The target is acylphosphatase: MVAYRVFLSGIVQGVGFRAYTKTLAESYGLDGWVRNMPDGRVEVFVQGDKDTVWDFFKKLSEGPPLSKVELMEIRKEVIRDEERGFSVRY

The starting nanobody, numbered sequentially along its chain: QVQLQESGGGLVQTGGSLRLSCKASGRFTVLYYIAWSRQAPGKQREFVASIRWNDDTMYYSGSVKGRFTVSRDNAKETVYLQMNDLKPEDSAVYYCAARPNWNIAFRVRRYEYWGRGTQVTVSS

Predicted starting complex, target first:
């Protein structure tokens, strides 16, 4: 079990990125959340199996149509037992 | 006084993998970033990935589309770039660089220390 905080920069807001992220995370059975940041980035918290989370990162970096991920920042985080399922936050 | 030496380059077929190493020696602060950049003939040097020395915070360029992974082995004073699913457009000289300013980890021209580079050639 690992947890990460991820920040995505580029053309990532207004292109369905949060819905893409939620659908993707659910398909992998990962827990966490995604939100738009005021500075134009997308922020993701994700936890689950290490190999599954890294496969999720590969797909996350591709993004939905019309998006362009220019930079991906990945920070280690602690597991949060209260985070179940994957949601969009505001 | 930081010294950097890259290794692990070579010739590889499309779809193949390589692991680059950057041996880093000298006096490091906990705020140093060690970064990989690359330069193809006729192109400007571009950022690929970086890792912060103390906490392994990682940055990746979107240009590598999740195919590359940066990591660190503190005991060996080495940073690695694992390159998978290689394509001809990844052919370049790959450079290792270091910088003690954490808020500009992805700006290539802001790095103070540079290695000599290692050639990666991806054939079809």
């Amino acid at each position: 079990m690992v947890a990460y905080r991820v920040f995505l920069s580029g053309i990532v807001q207004g292109v369905g990125f949060r819905a893409y992220t939620k659908t993707l995370a659910e398909s992998y059975g990962l827990d966490g959340w995604v939100r738009n940041m005021p500075d134009g980035r997308v922020e993701v918290f994700v936890q689950g199996d290490k190999d599954t989370v890294w496969d999720f990162f590969k797909k996350l970096s591709e993004g939905p149509p019309l998006s362009k991920v220019e930079l991906m920042e990945i920070r280690k985080e602690v597991i949060r037992d209260e985070e179940r399922g994957f949601s969009v936050r505001y | 006084q930081v010294q950097l030496q890259e290794s692990g380059g070579g010739l590889v077929q499309t779809g193949g993998s390589l692991r680059l190493s950057c041996k880093a020696s000298g006096r490091f602060t906990v705020l140093y970033y060690i970064a990989w950049s690359r330069q193809a003939p006729g192109k400007q040097r571009e950022f690929v990935a970086s890792i912060r020395w103390n906490d392994d915070t990682m940055y990746y360029s979107g240009s590598v589309k999740g195919r590359f992974t940066v990591s660190r082995d503190n005991a060996k004073e080495t940073v690695y770039l694992q390159m998978n699913d290689l394509k001809p457009e990844d052919s370049a000289v790959y450079y290792c660089a270091a910088r003690p300013n954490w808020n500009i980890a992805f700006r290539v021209r802001r790095y103070e220390y540079w290695g000599r580079g290692t050639q990666v050639t991806v054939s079809s």

The structures and changes in binding described here are predictions, not measurements.

Q: What happens when the binder takes W53L in CDR2, with R99L and A105P in CDR3?

A: Predicted affinity rises, and all three replacements are kept. None of these positions holds a lasting contact with the target before or after, so contacts do not explain the gain. Proline may restrict the shape of CDR3, but its share cannot be separated from that of the leucines.

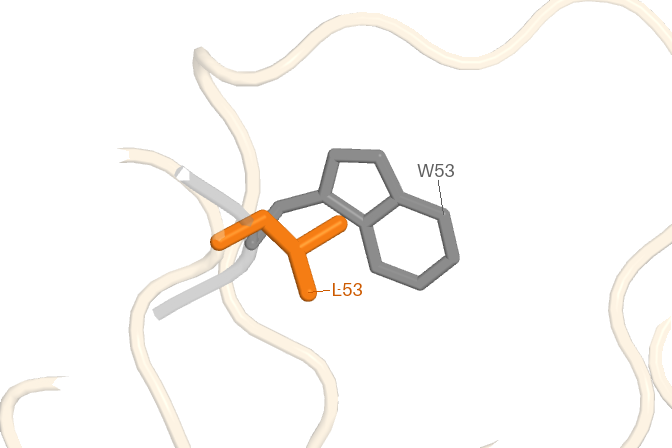
Binder W53L, with the old side chain gray and the new one orange; target residues, blue in close-ups, are too distant to appear. These views use one predicted model apiece and draw its polar contacts as dashes; only those that persist from model to model count as bonds in the text.

Q: How does the best design so far respond to D55E and Y59F in CDR2?

A: The variant comes out far behind in the prediction and is dropped. Binder D55 grazes target K76, whereas the longer glutamate has no stable partner. Phenylalanine at 59 still lies against target E73 and also meets L71, but lacks tyrosine's hydroxyl. Both replacements look conservative, yet either could be costly.

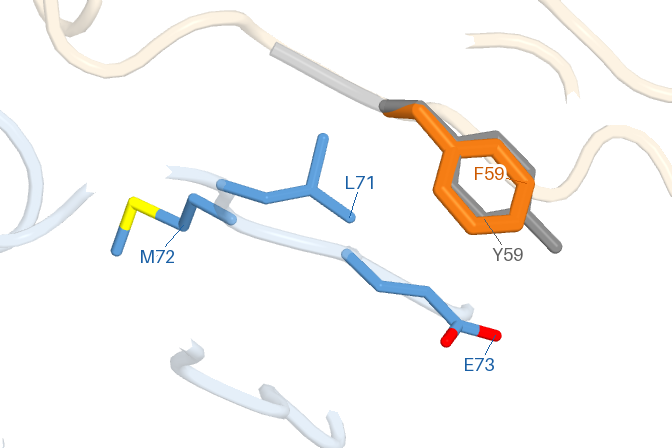
Binder Y59F beside target L71, M72 and E73.

Q: What if CDR2 receives two glutamines, D55Q and T57Q?

A: Predicted affinity falls sharply, and neither is kept. Binder T57 rests against target E73 and R75; glutamine stays against R75 and hydrogen-bonds to E73. Position 55 loses its light touch on target K76, while binder D56 gains a backbone hydrogen bond there. The new bonds may not repay the loss of a negative charge or of threonine's compact shape.

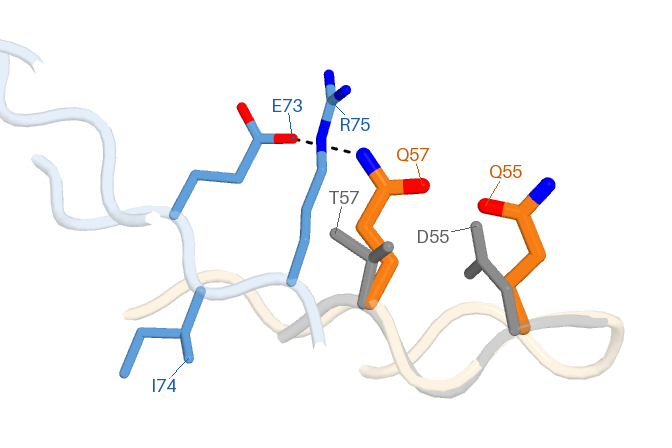
Binder T57Q and D55Q with target E73, I74 and R75.

Q: How do D55P, D56A and Y59M fare together in CDR2?

A: They are predicted to destabilize the complex greatly and are discarded. Binder position 56 trades a salt bridge with target K76 for a backbone hydrogen bond, and proline at 55 loses touch with that lysine. Methionine at 59 lies against target L71 as well as E73. Removing the acids near a lysine is a plausible cost, as is a proline constraining the turn.

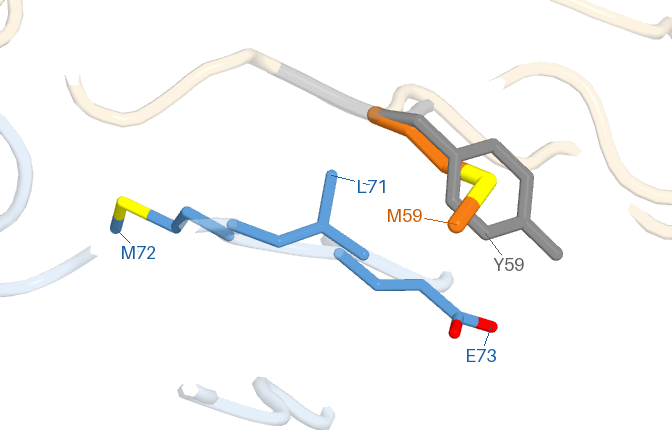
Binder Y59M next to target L71, M72 and E73.

Q: What follows from T57S and Y59T in CDR2, combined with F106M in CDR3?

A: Predicted affinity drops steeply, so the set is left behind. Serine gives up threonine's packing against target E73 and R75, only brushing I74 and R75. Binder position 59 shifts from target E73 to L71, and methionine at 106 meets L71 as phenylalanine does. The smaller CDR2 side chains may cover the target's strand too thinly.

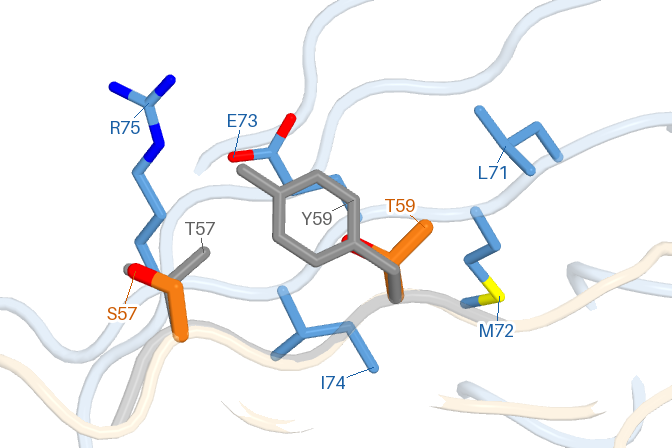
Binder T57S and Y59T along target residues L71 to R75.

Q: What do W102S and F106D do in CDR3?

A: The pair comes out ahead in the prediction and joins the best design so far. Binder position 102 has no persistent target contact either way, and aspartate at 106 only skims target L71, against which phenylalanine packs. Reduced contact does not account for a gain. Loop shape or overall charge may matter, and neither replacement can be credited alone.

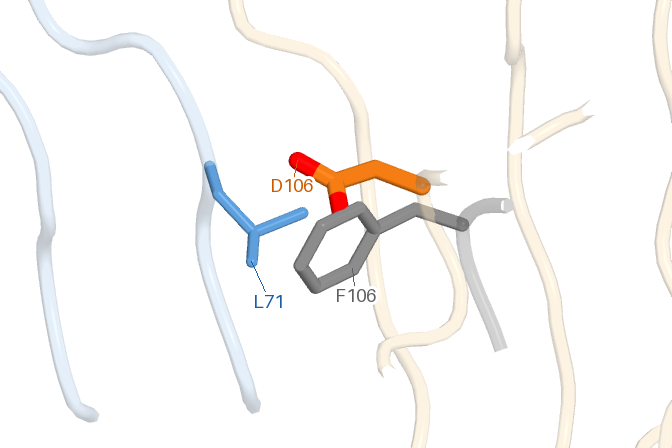
Binder F106D near target L71.

Q: Does reversing a CDR2 charge with R52D change anything?

A: Predicted affinity is about the same, and arginine stays. Binder R52 sits close to target R75, another positive residue. Aspartate removes that pairing but forms no steady contact of its own, which suggests that the apparent repulsion costs little.

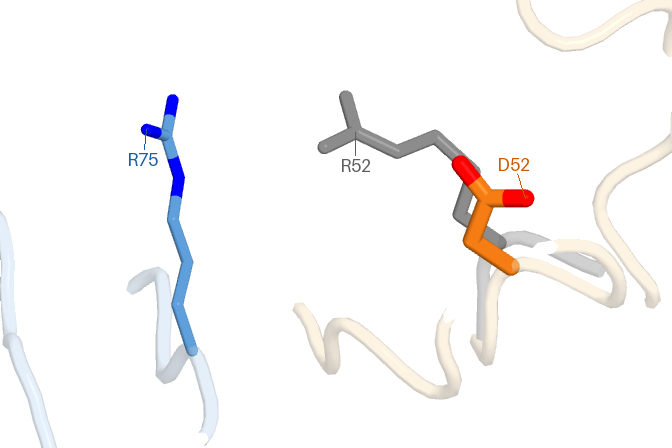
Binder R52D with target R75.

Q: What is the effect of D106V in CDR3?

A: The prediction is essentially level, so aspartate remains. Valine's hydrophobic side chain settles against target L71, but binder framework residue F47 loses its contact with that leucine. One contact may simply substitute for the other.

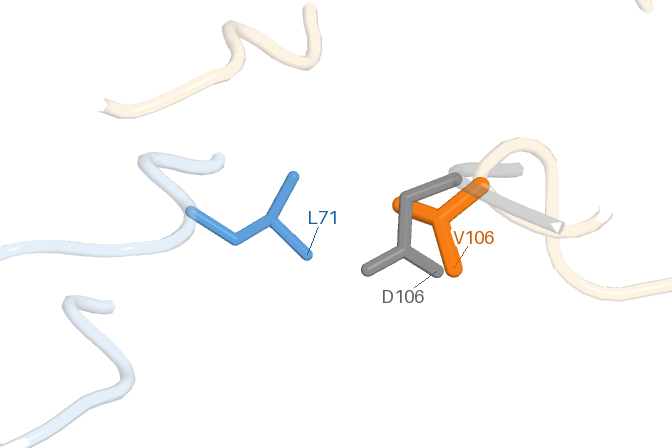
Binder D106V beside target L71.

Q: What happens with Y59G alone in CDR2?

A: Predicted affinity falls, and tyrosine is retained. Its ring lies across target L71 and E73, while glycine makes only glancing contact with L71, M72 and E73. Binder T57 also loses its packing against E73. A side chain at 59 therefore seems to help both directly and by supporting its neighbor, and glycine may also loosen the backbone.

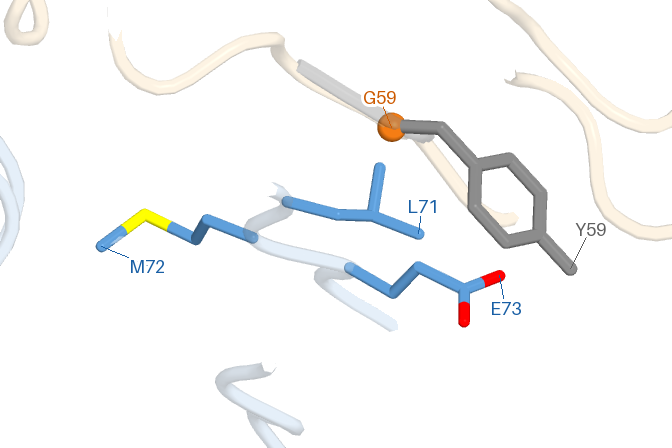
Binder Y59G facing target L71, M72 and E73.

Q: How does the CDR2 combination R52W, M58L and Y59R compare?

A: It comes out behind in the prediction and is not adopted. Arginine at 59 keeps the packing against target L71 and E73 and adds a salt bridge to E73. Tryptophan at 52 finds no partner, while binder D56 gains contact with target K76. Leucine at 58 preserves methionine's contact with target W54 and backbone bond to I74, but no longer packs against I74. That loss may contribute, though the trial does not isolate it.

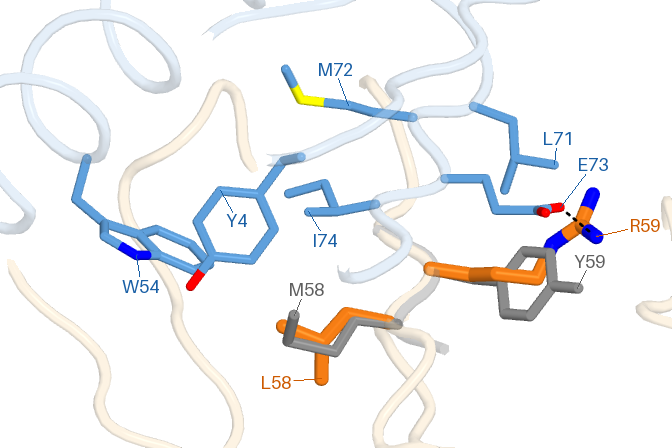
Binder M58L and Y59R among target Y4, W54 and L71 to I74.

Q: What about T57I and M58V, neighbors in CDR2?

A: A large destabilization of the complex is predicted, and both are rejected. Isoleucine keeps threonine's contacts with target E73 and R75, though it offers these charged residues no hydroxyl. Valine retains the packing and backbone bond with target I74 but loses W54, probably because it is too short to span the two as methionine does.

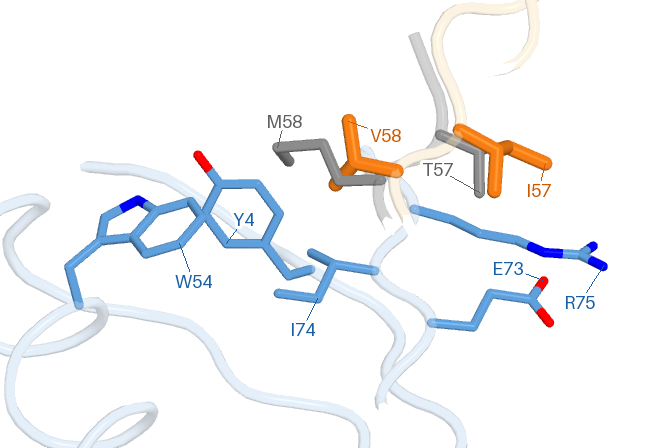
Binder M58V and T57I with target Y4, W54, E73, I74 and R75.

Q: Where do D56G and M58F in CDR2 leave the design?

A: It falls behind in the prediction, so neither carries forward. Glycine loses aspartate's faint contact with target I74. Phenylalanine preserves methionine's contacts with target W54 and I74, and binder Y60 now reaches W54 too. The contacts offer little explanation; a looser turn or the ring's rigid bulk could be responsible.

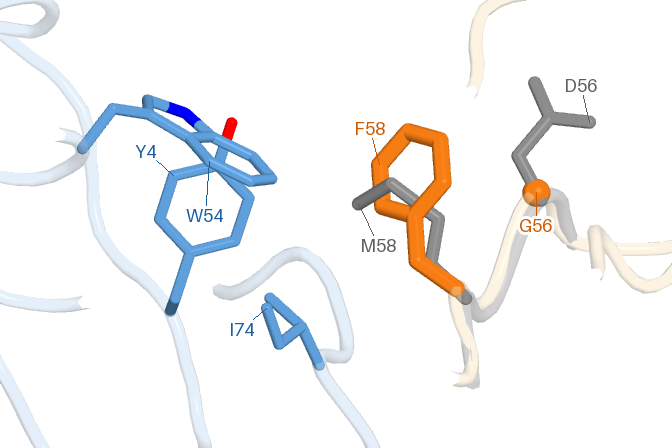
Binder M58F and D56G near target Y4, W54 and I74.

Q: What results from Y59E in CDR2 with D106Y in CDR3?

A: Predicted affinity hardly moves, and the best design so far stands. Glutamate at 59 loses target L71 and rests against the similarly charged E73, while tyrosine at 106 makes fuller contact with L71 than aspartate does. The effects may cancel, or both may be small.

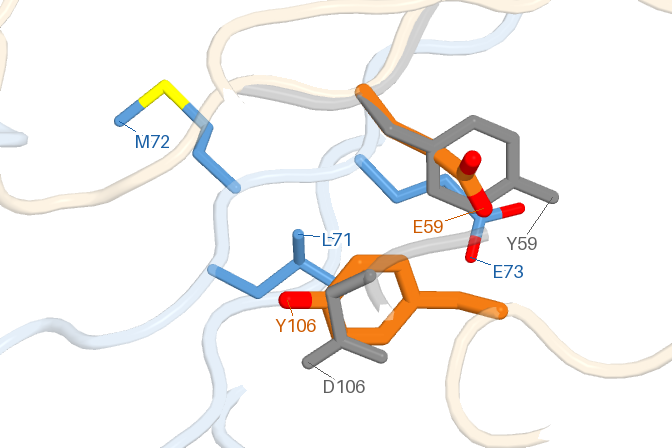
Binder Y59E and D106Y with target L71, M72 and E73.

Q: How does R110N in CDR3 fare on its own?

A: It is predicted to stabilize the complex and is kept. Neither arginine nor asparagine engages the target consistently, so the gain belongs to this replacement but has no explanation in its contacts. Less positive charge or altered loop behavior are possibilities.

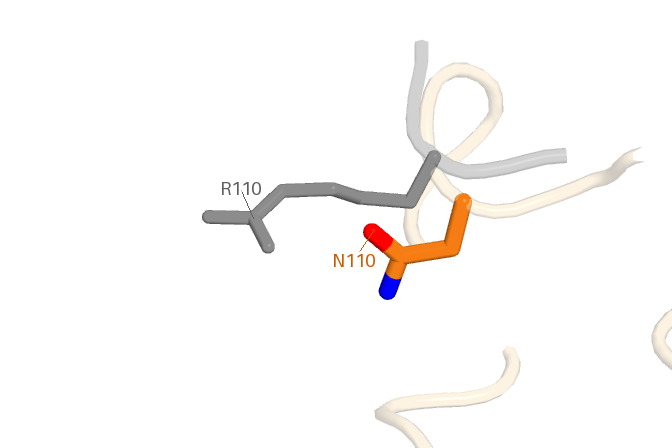
Binder R110N, with no target residue near enough to draw.

Q: What comes of D55A and T57P in CDR2?

A: The variant comes out far behind in the prediction and is set aside. Alanine loses the slight contact with target K76, and proline keeps target R75 but loses E73. Binder D56 now leans on K76 and binder R52 is no longer near R75, without rescuing the design. Proline also removes a backbone NH and may distort the segment that pairs with the target.

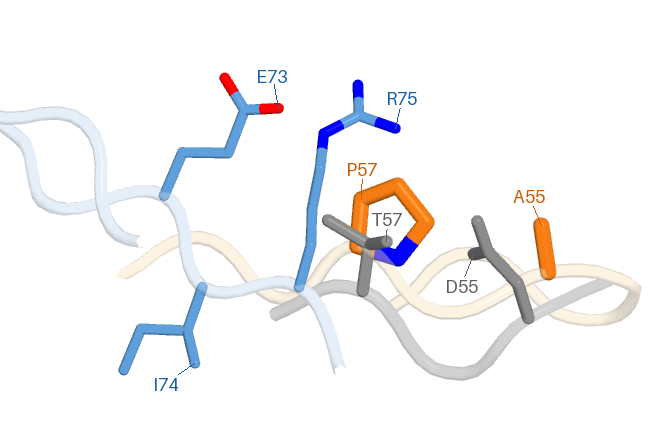
Binder T57P and D55A beside target E73, I74 and R75.

Q: What happens when CDR2 takes D56E and Y59S?

A: Predicted affinity falls a long way, and the pair is not kept. Binder D56 only grazes target I74 and K76, whereas glutamate lies against K76 and forms a salt bridge. Serine replaces tyrosine's packing against target E73 with faint contacts along L71 to E73. The lost packing may outweigh the salt bridge, which would agree with Y59G.

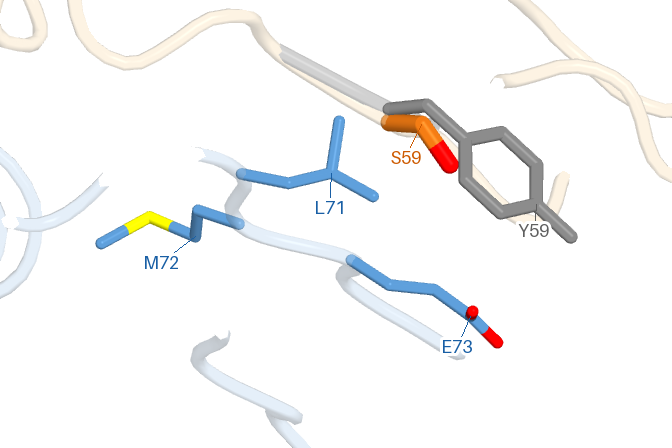
Binder Y59S opposite target L71, M72 and E73.

The best design overall carries W53L, R99L, W102S, A105P, F106D and R110N, and comes out far ahead of the start in the prediction, with a confidently modelled interface: QVQLQESGGGLVQTGGSLRLSCKASGRFTVLYYIAWSRQAPGKQREFVASIRLNDDTMYYSGSVKGRFTVSRDNAKETVYLQMNDLKPEDSAVYYCAALPNSNIPDRVRNYEYWGRGTQVTVSS

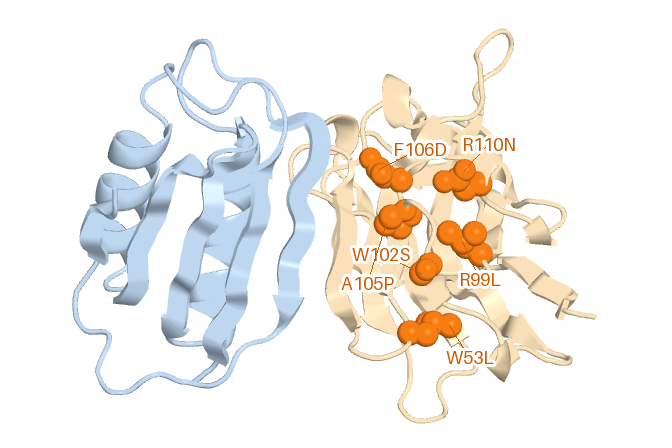
The final complex, with the target pale blue, the binder pale orange and side chains that differ from the start as orange spheres.

The predictions favor a binder that pairs its backbone with the target's strand: binder M58, Y60 and G62 hydrogen-bond to target I74, M72 and E70, respectively. Binder K65 and G66 bond to target S61, binder T69 rests on target W54, and binder F47 and D106 meet target L71. The framework contacts go untested by these trials.

In CDR2, the favored side chains are a compact, polar threonine at 57 against target E73 and R75, a long, flexible methionine at 58 spanning target W54 and I74, and a substantial residue such as tyrosine at 59 over E73. The binder's aspartates at 55 and 56, near target K76, also seem worth keeping. Of these positions only 59 is tested alone, so the other preferences are tentative.

The predictions argue against shrinking binder residues 57 to 59, putting proline at 55 or 57, or assuming that an extra salt bridge or hydrogen bond will compensate for other changes. Position 106 needs no aromatic ring. The favored designs leave the central contacts intact and differ at the edge of the interface or away from it, mostly in CDR3.